Engineer: What is the target, and where does the binder sit?

Analyst: It is an archaeal protein of the sulfotransferase family, possibly a single domain of it. The site spans helices, loops and a strand, with a hydrophobic patch of methionine and aromatic side chains flanked by lysines and arginines.

Engineer: The target sequence is: MIVMILGMSKSGTTLAARTLDAAGINFSPEKKRADYPSCPYENLEGCRICMEQIEIDRKKSLYYPTKIKDSTRIVSYIKMRSKQDRNWGFKFPYLTFVYHIWKKYLPEDHIAIALKRTLEGLLWHYSKKGKIILTENKKQTILNIQEKYNNLIDNYGIPVIQFEDFINKGPIVLEKIIGRKLPDVRDGKKH

The starting binder, a 90-residue helical miniprotein, is: GVEKLAKLLKSGGATDDELEDAVLDFAKDFNINQEKAIDAIKDFKKNKERDSSAFLIKLYMIMEDMEDDFKGSDEEFDELLDAIKEAILA

Structure prediction before any mutation:
């Protein structure tokens, strides 16, 4: 089983990856580091491949592939991960921008899942849980980024999990998609 | 700014909130030589005693989210992000 997790930062992609990793779908995260105590459940080599494939035109607020046809590293990465583990996953928000490339080289029976969060939920995060006032410019930037992620996710036609449902209902929101009972690894913090 | 980030890199104990606060303070109080900031990023990558790439990816994503809070020019911001990305890919 191969699982790809898409979605904007702060929309529950790490919680999904941690849940699936605890269920034996190996995300092969970097070892816990002394200088960075939280684990994002992101495989470093996979993240580097995504970072090479994305060009950012900040003047136009555009995120787009730089090397659509450079498949050699993707194919080698998928082979390496599949050799290491029968059941594996990859999570990185920037995968959302290049998933249409990765999909071509993934097995047809791979599972792709997207996480979304409400704009209200994102604004609550960026306001430090309502402790700071966001400028209208900052709010508009967050909305613009959310729209770019959500438009791509909607075009992919993959299953979508709402973050608010996930934190309130637990891992059952993923179980129908994965076809397995999943552990509850929520931290109990308000989100 | 850069000194606060360097302390977090050396301490090895930064939470996501601590890193976000440090990056926001850097963005809002950009009165530091741009070349010095880029050199600090390059020097951090050269620290072979630590896995720096996962931290640099996190730094890149947090810094990108703070474009509107950055007091420097757009060109200075782009150069800084490009320096972080080059360090990730090195």
């Amino acid at each position: 089983m191969i699982v790809m997790i898409l979605g904007m930062s702060k929309s529950g992609t790490t919680l999904a990856a941690r849940t699936l990793d605890a269920a034996g779908i190996n995300f092969s995260p970097e070892k816990k580091r002394a200088d960075y105590p939280s684990c994002p459940y992101e495989n470093l080599e996979g993240c580097r491949i995504c970072m090479e494939q994305i060009e950012i035109d900040r003047k136009k607020s555009l995120y787009y592939p730089t090397k659509i046809k450079d498949s050699t590293r993707i194919v080698s990465y998928i082979k390496m991960r599949s050799k290491q583990d029968r059941n594996w996953g990859f999570k990185f928000p920037y995968l959302t921008f290049v998933y249409h490339i990765w999909k071509k080289y993934l097995p047809e029976d791979h599972i792709a899942i997207a996480l979304k969060r409400t704009l209200e939920g994102l604004l609550w995060h960026y306001s430090k849980k309502g402790k700071i006032i966001l400028t209208e410019n900052k709010k508009q930037t967050i909305l613009n980024i959310q729209e770019k992620y959500n438009n791509l996710i909607d075009n992919y036609g993959i299953p979508v999990i709402q973050f608010e449902d996930f934190i309130n209902k637990g891992p059952i929101v993923l179980e129908k998609i994965i076809g397995r009972k999943l552990p509850d690894v929520r931290d109990g913090k308000k989100h | 700014g850069v000194e606060k980030l360097a302390k977090l890199l050396k301490s090895g104990g930064a939470t996501d909130d601590e890193l976000e606060d440090a990056v926001l303070d850097f963005a809002k109080d950009f009165n530091i030589n741009q070349e010095k900031a880029i050199d600090a990023i390059k020097d951090f990558k050269k620290n072979k005693e630590r896995d720096s790439s996962a931290f640099l990816i996190k730094l890149y994503m947090i810094m990108e989210d703070m474009e509107d809070d950055f007091k420097g020019s757009d060109e200075e911001f782009d150069e800084l992000l490009d320096a972080i990305k080059e360090a990730i890919l090195a």

How should I read the results?

Analyst: All structures and outcomes here are computational predictions about the interface, not measurements. Each design is compared with the parent, the best so far, and swaps are always in the binder.

Engineer: What does Glu20Pro + Tyr60Arg do? Glu20 forms salt bridges with the target's Lys10 and Lys128, and Tyr60 rests against its Met51, Ile56 and Tyr94.

Analyst: The pair is predicted to be strongly deleterious, and the binder has no reliable placement. Proline could disrupt helix 2, while arginine brings charge to a hydrophobic patch. Either might be responsible.

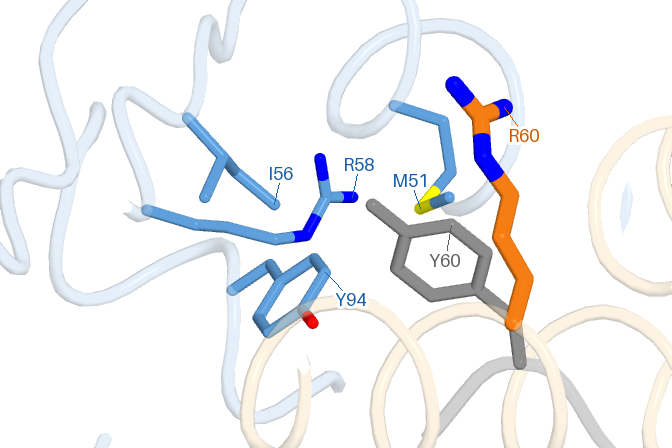
Tyr60Arg overlaid on the parent's pose near target Met51, Ile56 and Tyr94, with the old side chain gray, the new one orange and target residues blue. In every panel, a dashed line is a polar contact in that particular model; some don't hold up in repeat predictions, and the text doesn't count them.

Engineer: And Asn47Ala, at a loop residue with no consistent target contact?

Analyst: The prediction is again strongly deleterious, with no dependable pose. Contacts don't explain it, though asparagine may help shape the loop.

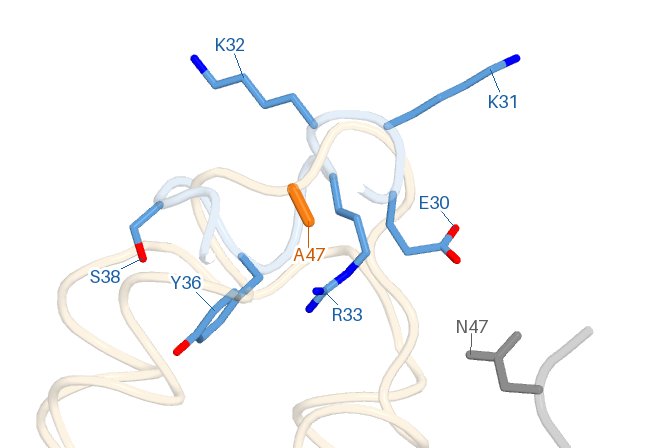
Asn47Ala overlaid on the parent's pose near target Glu30, Arg33 and Tyr36.

Engineer: Lys85, in helix 4, lies against target Met51 and hydrogen-bonds to the backbone of Met51 and Ile54. What about Lys85Pro?

Analyst: It is predicted to be strongly deleterious, leaving the pose uncertain. Proline cannot donate those hydrogen bonds and probably distorts the helix.

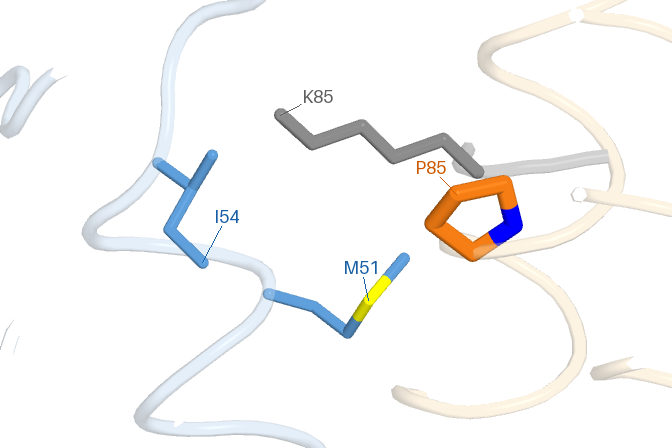
Lys85Pro overlaid on the parent's pose beside target Met51 and Ile54.

Engineer: How does Ala54Pro + Met66Phe fare? In helix 3, Ala54 grazes target Glu30, Arg33 and Leu44, and Met66 just reaches target Lys138.

Analyst: This design is predicted to be beneficial and becomes the parent. Pro54 nestles against target Cys39 and Leu44, and Phe66 against Tyr126, Lys138 and Thr141. Proline suits a helix's first turn, and the added packing plausibly outweighs losses elsewhere, including Glu20's salt bridge to target Lys128. Neither swap can take the credit alone.

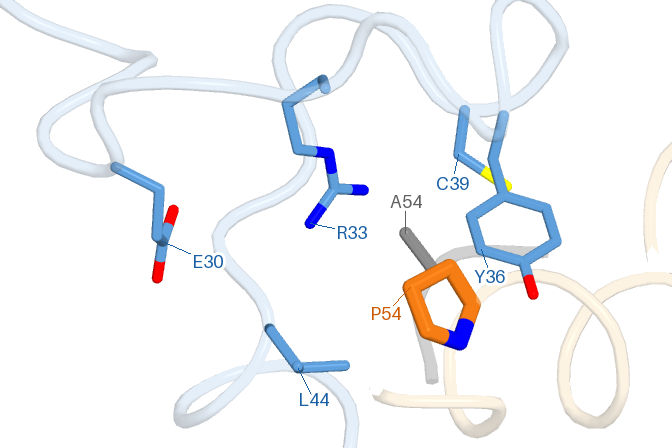
Ala54Pro among target Glu30, Arg33, Cys39 and Leu44.

Engineer: What about Glu20Arg + Lys85Arg? Glu20 now leans on target Tyr126, and Lys85 still bonds to the target backbone at Met51 and Ile54.

Analyst: Together they are predicted to be strongly deleterious. The binder shifts, Arg20 finds no stable partner, and Arg85 keeps only the bond to Met51. Repulsion between Arg20 and nearby target lysines may contribute, as may a poorer fit at 85.

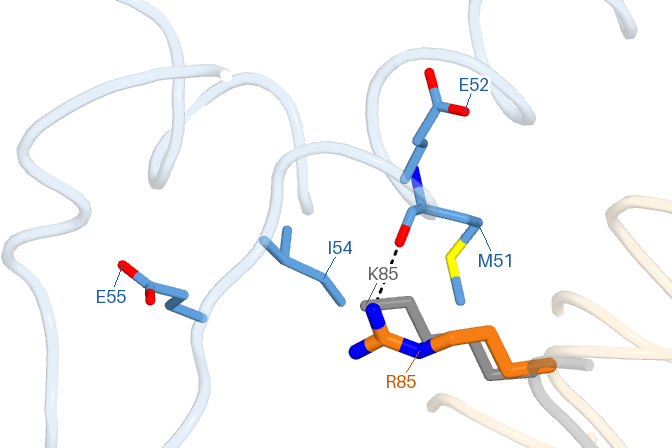
Lys85Arg near target Met51, Glu52 and Ile54.

Engineer: Asp43, in helix 2, makes no regular contact with the target. What does Asp43Glu do?

Analyst: That swap is predicted to be beneficial and is carried forward. Glu43 also stays clear of the target, so contacts offer no explanation. Glutamate's greater preference for helices may steady the binder.

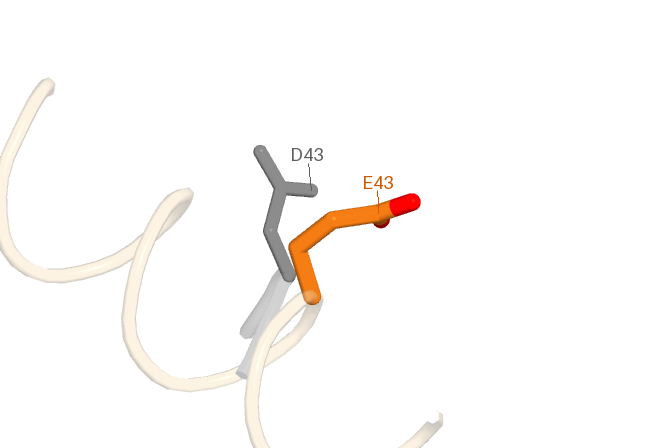
Asp43Glu, with no target residue close enough to be drawn.

Engineer: And Glu67Tyr + Glu75Ala? Glu67 lies against target Arg58 in a salt bridge, while Glu75 has no steady partner on the target.

Analyst: The combination is predicted to be beneficial, so both swaps join the parent. Tyr67 rests on Arg58, Ala75 makes no lasting contact, and Pro54 loses touch with target Tyr36. An aromatic ring against arginine may more than replace the salt bridge, but helix-friendly alanine could also help.

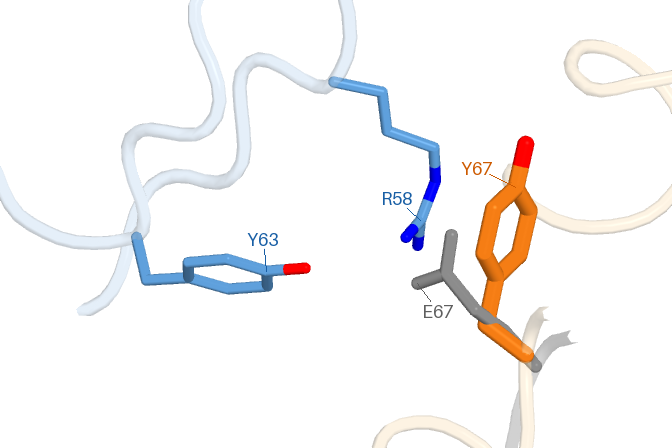
Glu67Tyr beside target Arg58 and Tyr63.

Engineer: In helix 4, Asp78 pairs with target Arg58 and Ile88 sits on target Met51. How does Asp78Tyr + Ile88Arg turn out?

Analyst: It is predicted to be strongly deleterious, and no trustworthy pose emerges. Losing the charge pair, placing arginine near target Arg48, or both could be the cause.

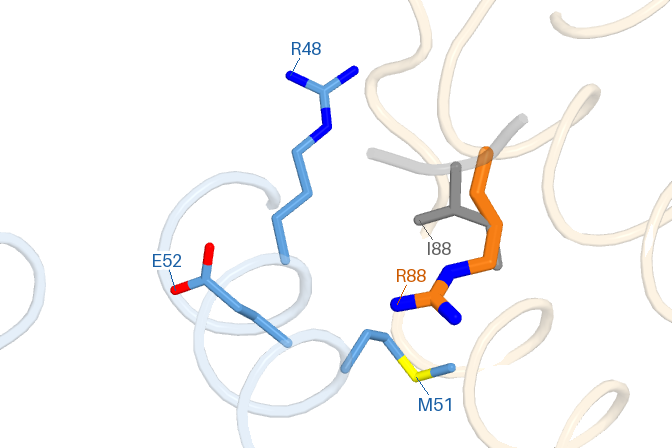
Ile88Arg overlaid on the parent's pose near target Arg48, Met51 and Glu52.

Engineer: What of Leu89Val? Leu89 lies along target Arg48 and Glu52.

Analyst: The predicted effect is deleterious. Val89 keeps Glu52 but loses Arg48, probably because it is too short to span both.

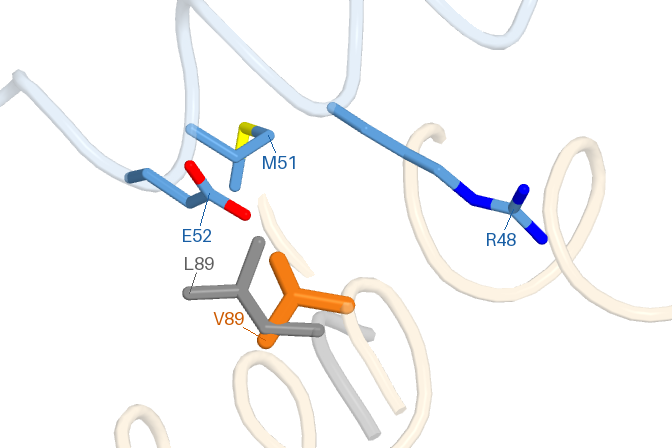
Leu89Val near target Arg48, Met51 and Glu52.

Engineer: Ile57, in helix 3, fits against target Met51 and Phe92. What happens with Ile57Leu?

Analyst: Leucine is predicted to be deleterious. It touches target Cys47 and Met51 but leaves Phe92, and new contacts elsewhere don't compensate. The two side chains are the same size, so shape seems to matter here.

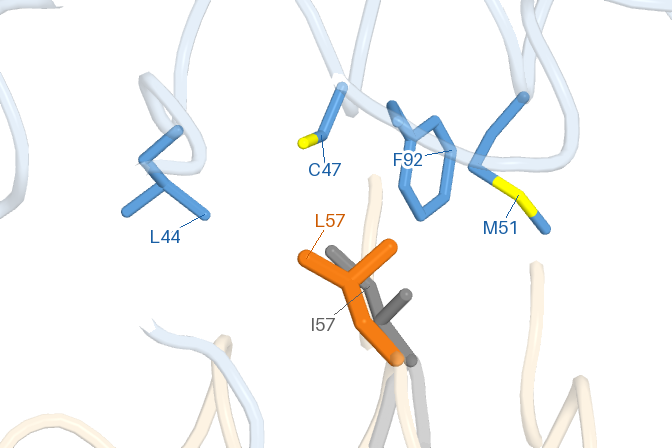
Ile57Leu among target Cys47, Met51 and Phe92.

Engineer: And Glu20Lys? In this parent, Glu20 touches target Tyr126 and forms a salt bridge with Lys128.

Analyst: This charge reversal is predicted to be strongly deleterious. Lys20 holds neither contact, and target Lys128 probably repels it. That fits the earlier designs with proline or arginine here, which also lack the acid.

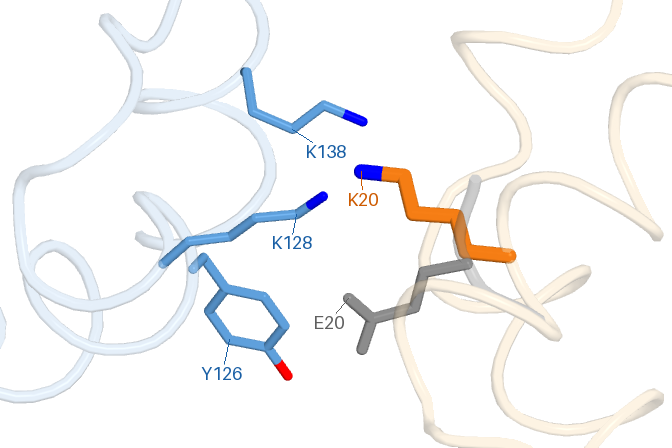
Glu20Lys near target Tyr126, Lys128 and Lys138.

Engineer: Glu64 lies against target Ile56 and Tyr63, hydrogen-bonds to that tyrosine and pairs with Arg58. What does Glu64Ile do?

Analyst: It is predicted to be deleterious. Ile64 preserves the packing but neither polar interaction, and contacts rearrange elsewhere. The position appears to need glutamate's charged tip as well as its carbon chain.

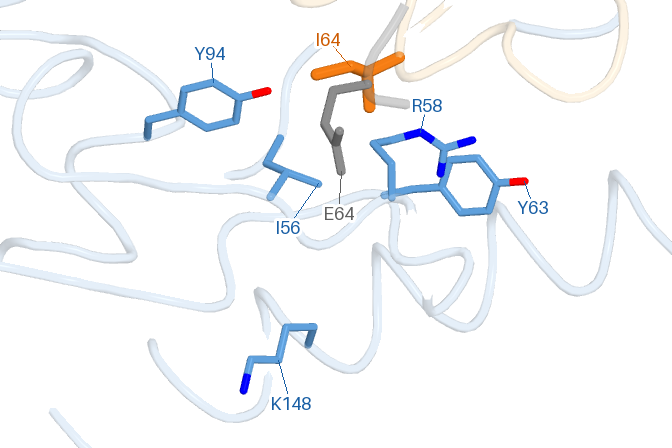
Glu64Ile among target Ile56, Arg58 and Tyr63.

Engineer: How about Leu81Ser, where helix 4 only brushes target Arg58?

Analyst: A strongly deleterious effect is predicted. Ser81 brushes Arg58 too, but Ile57 loses target Met51 and Glu64 loses target Tyr63. Leucine may brace helix 3 from within the binder.

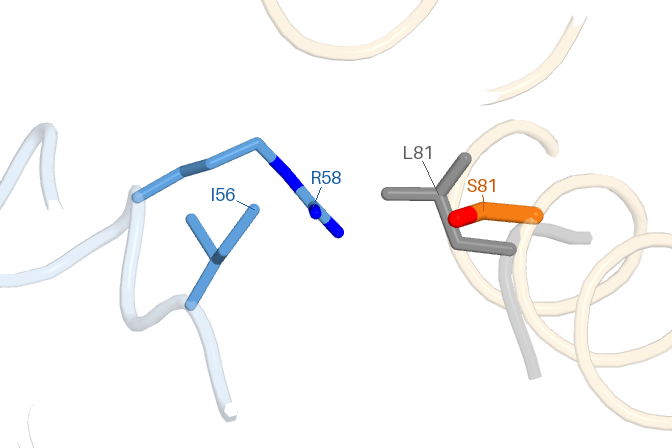
Leu81Ser near target Ile56 and Arg58.

Engineer: What about Ser52Tyr + Ile57Phe? Ser52 has no consistent target contact, and Ile57 meets target Met51 and Phe92.

Analyst: The design is predicted to be strongly deleterious. Tyr52 skims target Tyr36, while Phe57 adds Leu44, Cys47 and Arg48 to the old contacts. However, the binder moves, and its Asp17 loses a salt bridge to target Lys128. The extra bulk at either position may push it out of register.

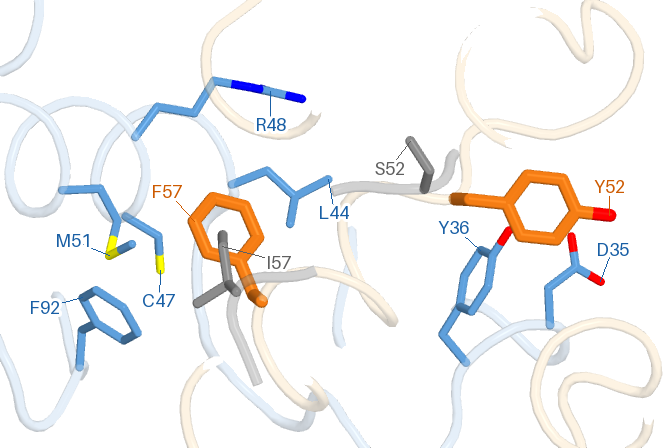
Ile57Phe and Ser52Tyr with target Tyr36, Leu44, Cys47, Arg48, Met51 and Phe92.

Engineer: And Gly13Ser + Phe55Trp? Gly13, in a loop, grazes target Asp35, and Phe55 rests on target Tyr36.

Analyst: These swaps are predicted to be deleterious together. Ser13 makes no steady contact, Trp55 stays on Tyr36, and Ile57 slips off target Met51. The larger ring may nudge helix 3, or the loop may need glycine's flexibility.

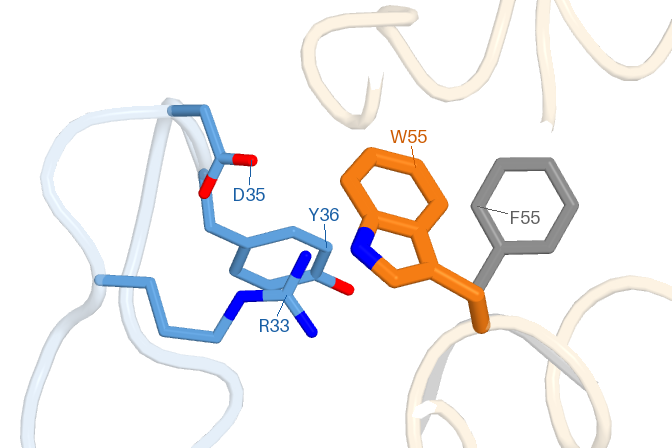
Phe55Trp near target Arg33, Asp35 and Tyr36.

Engineer: Asp16 pairs with target Lys10 and hydrogen-bonds to Tyr36 and Ser38. Met61 covers target Phe92, Pro93 and Tyr94. What does Asp16Ala + Met61Gln do?

Analyst: The outcome is predicted to be deleterious. Ala16 merely touches Ser38, though the binder's Asp17 trades Lys128 for Lys10. Gln61 gains a hydrogen bond to target Ser9 but lets go of Phe92. Lost polar bonds at 16 and lost hydrophobic cover at 61 are both plausible causes.

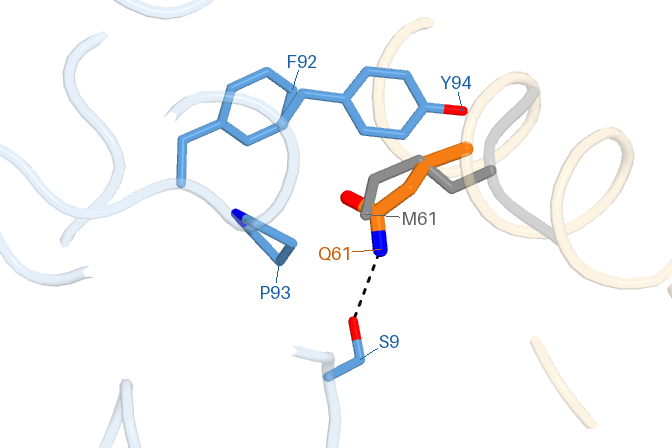
Met61Gln among target Ser9, Phe92, Pro93 and Tyr94.

Engineer: Asp21, in helix 2, now makes only glancing contact with target Lys128. How does Asp21Gln fare?

Analyst: It is predicted to be strongly deleterious. Gln21 has no stable target contact, but so small a change hardly explains the result. Aspartate's charge may attract Lys128 even from a distance.

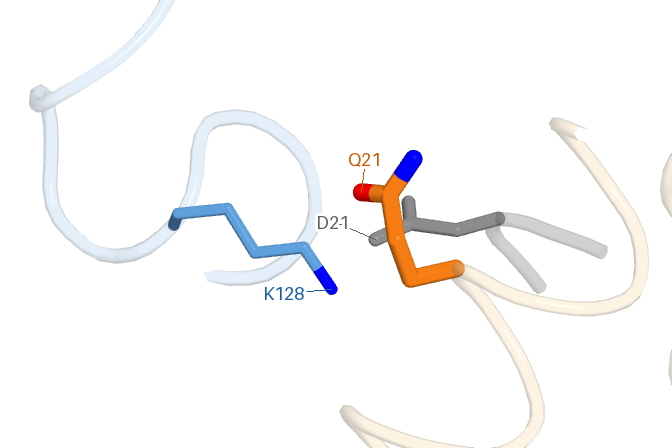
Asp21Gln near target Lys128.

Engineer: What about Lys4Ala + Tyr67Pro? Lys4, in helix 1, has no regular target contact, and Tyr67 lies on target Arg58.

Analyst: The pair is predicted to be deleterious. Neither new residue holds on to the target, and although Phe66 gains packing, Phe55 and Ile57 lose some. Proline removes the ring from Arg58 and may bend helix 3, but a role for Lys4Ala can't be excluded.

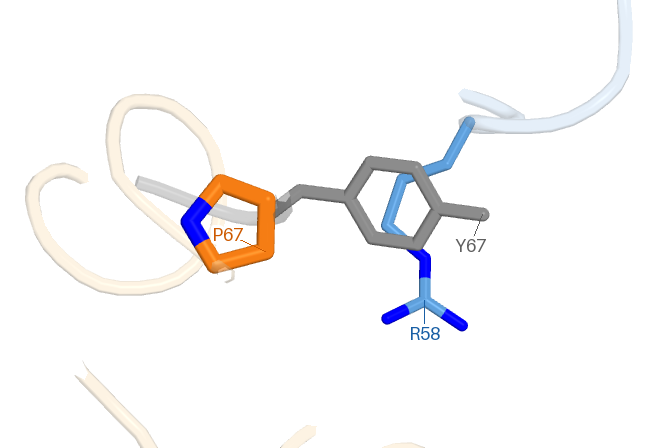
Tyr67Pro near target Arg58.

Engineer: Which design comes out best overall?

Analyst: The one carrying Asp43Glu + Ala54Pro + Met66Phe + Glu67Tyr + Glu75Ala. It is predicted to be far better than the start, with a confidently modelled interface. Its sequence is: GVEKLAKLLKSGGATDDELEDAVLDFAKDFNINQEKAIDAIKEFKKNKERDSSPFLIKLYMIMEDFYDDFKGSDAEFDELLDAIKEAILA

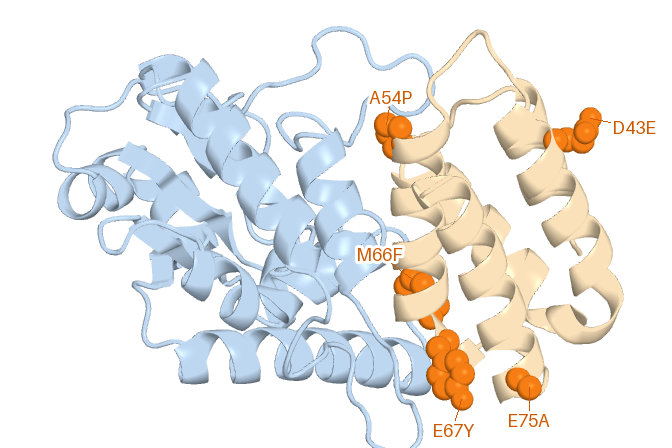
The final complex, with the target pale blue, the binder pale orange and side chains that differ from the start as orange spheres.

Engineer: So what does this target want from a binder?

Analyst: The predictions favor a well-fitted hydrophobic face on helix 3, with Ile57, Tyr60 and Met61 covering the target's Met51, Phe92, Pro93 and Tyr94. Pro54 and Phe66 extend that face, though their benefit is seen only as a pair. On helix 4, Lys85 bonds to the target backbone, Ile88 rests on target Met51, and Leu89 has the length to span target Arg48 and Glu52.

Around that center, the predictions favor acids facing the target's positive charges: Asp16 toward Lys10, Glu20 and Asp21 toward Lys128, and Glu64 and Asp78 toward Arg58, where the binder's Tyr67 also lies. Of these acids, the evidence is clearest for the single swaps at 20, 21 and 64.

They disfavor positive charge at 20, reshaping Ile57, shortening Leu89 and placing proline deep within a helix. Binder residues with little or no target contact also matter: the predictions favor Glu43, Asn47 and Leu81, perhaps because they support the fold that presents the interface.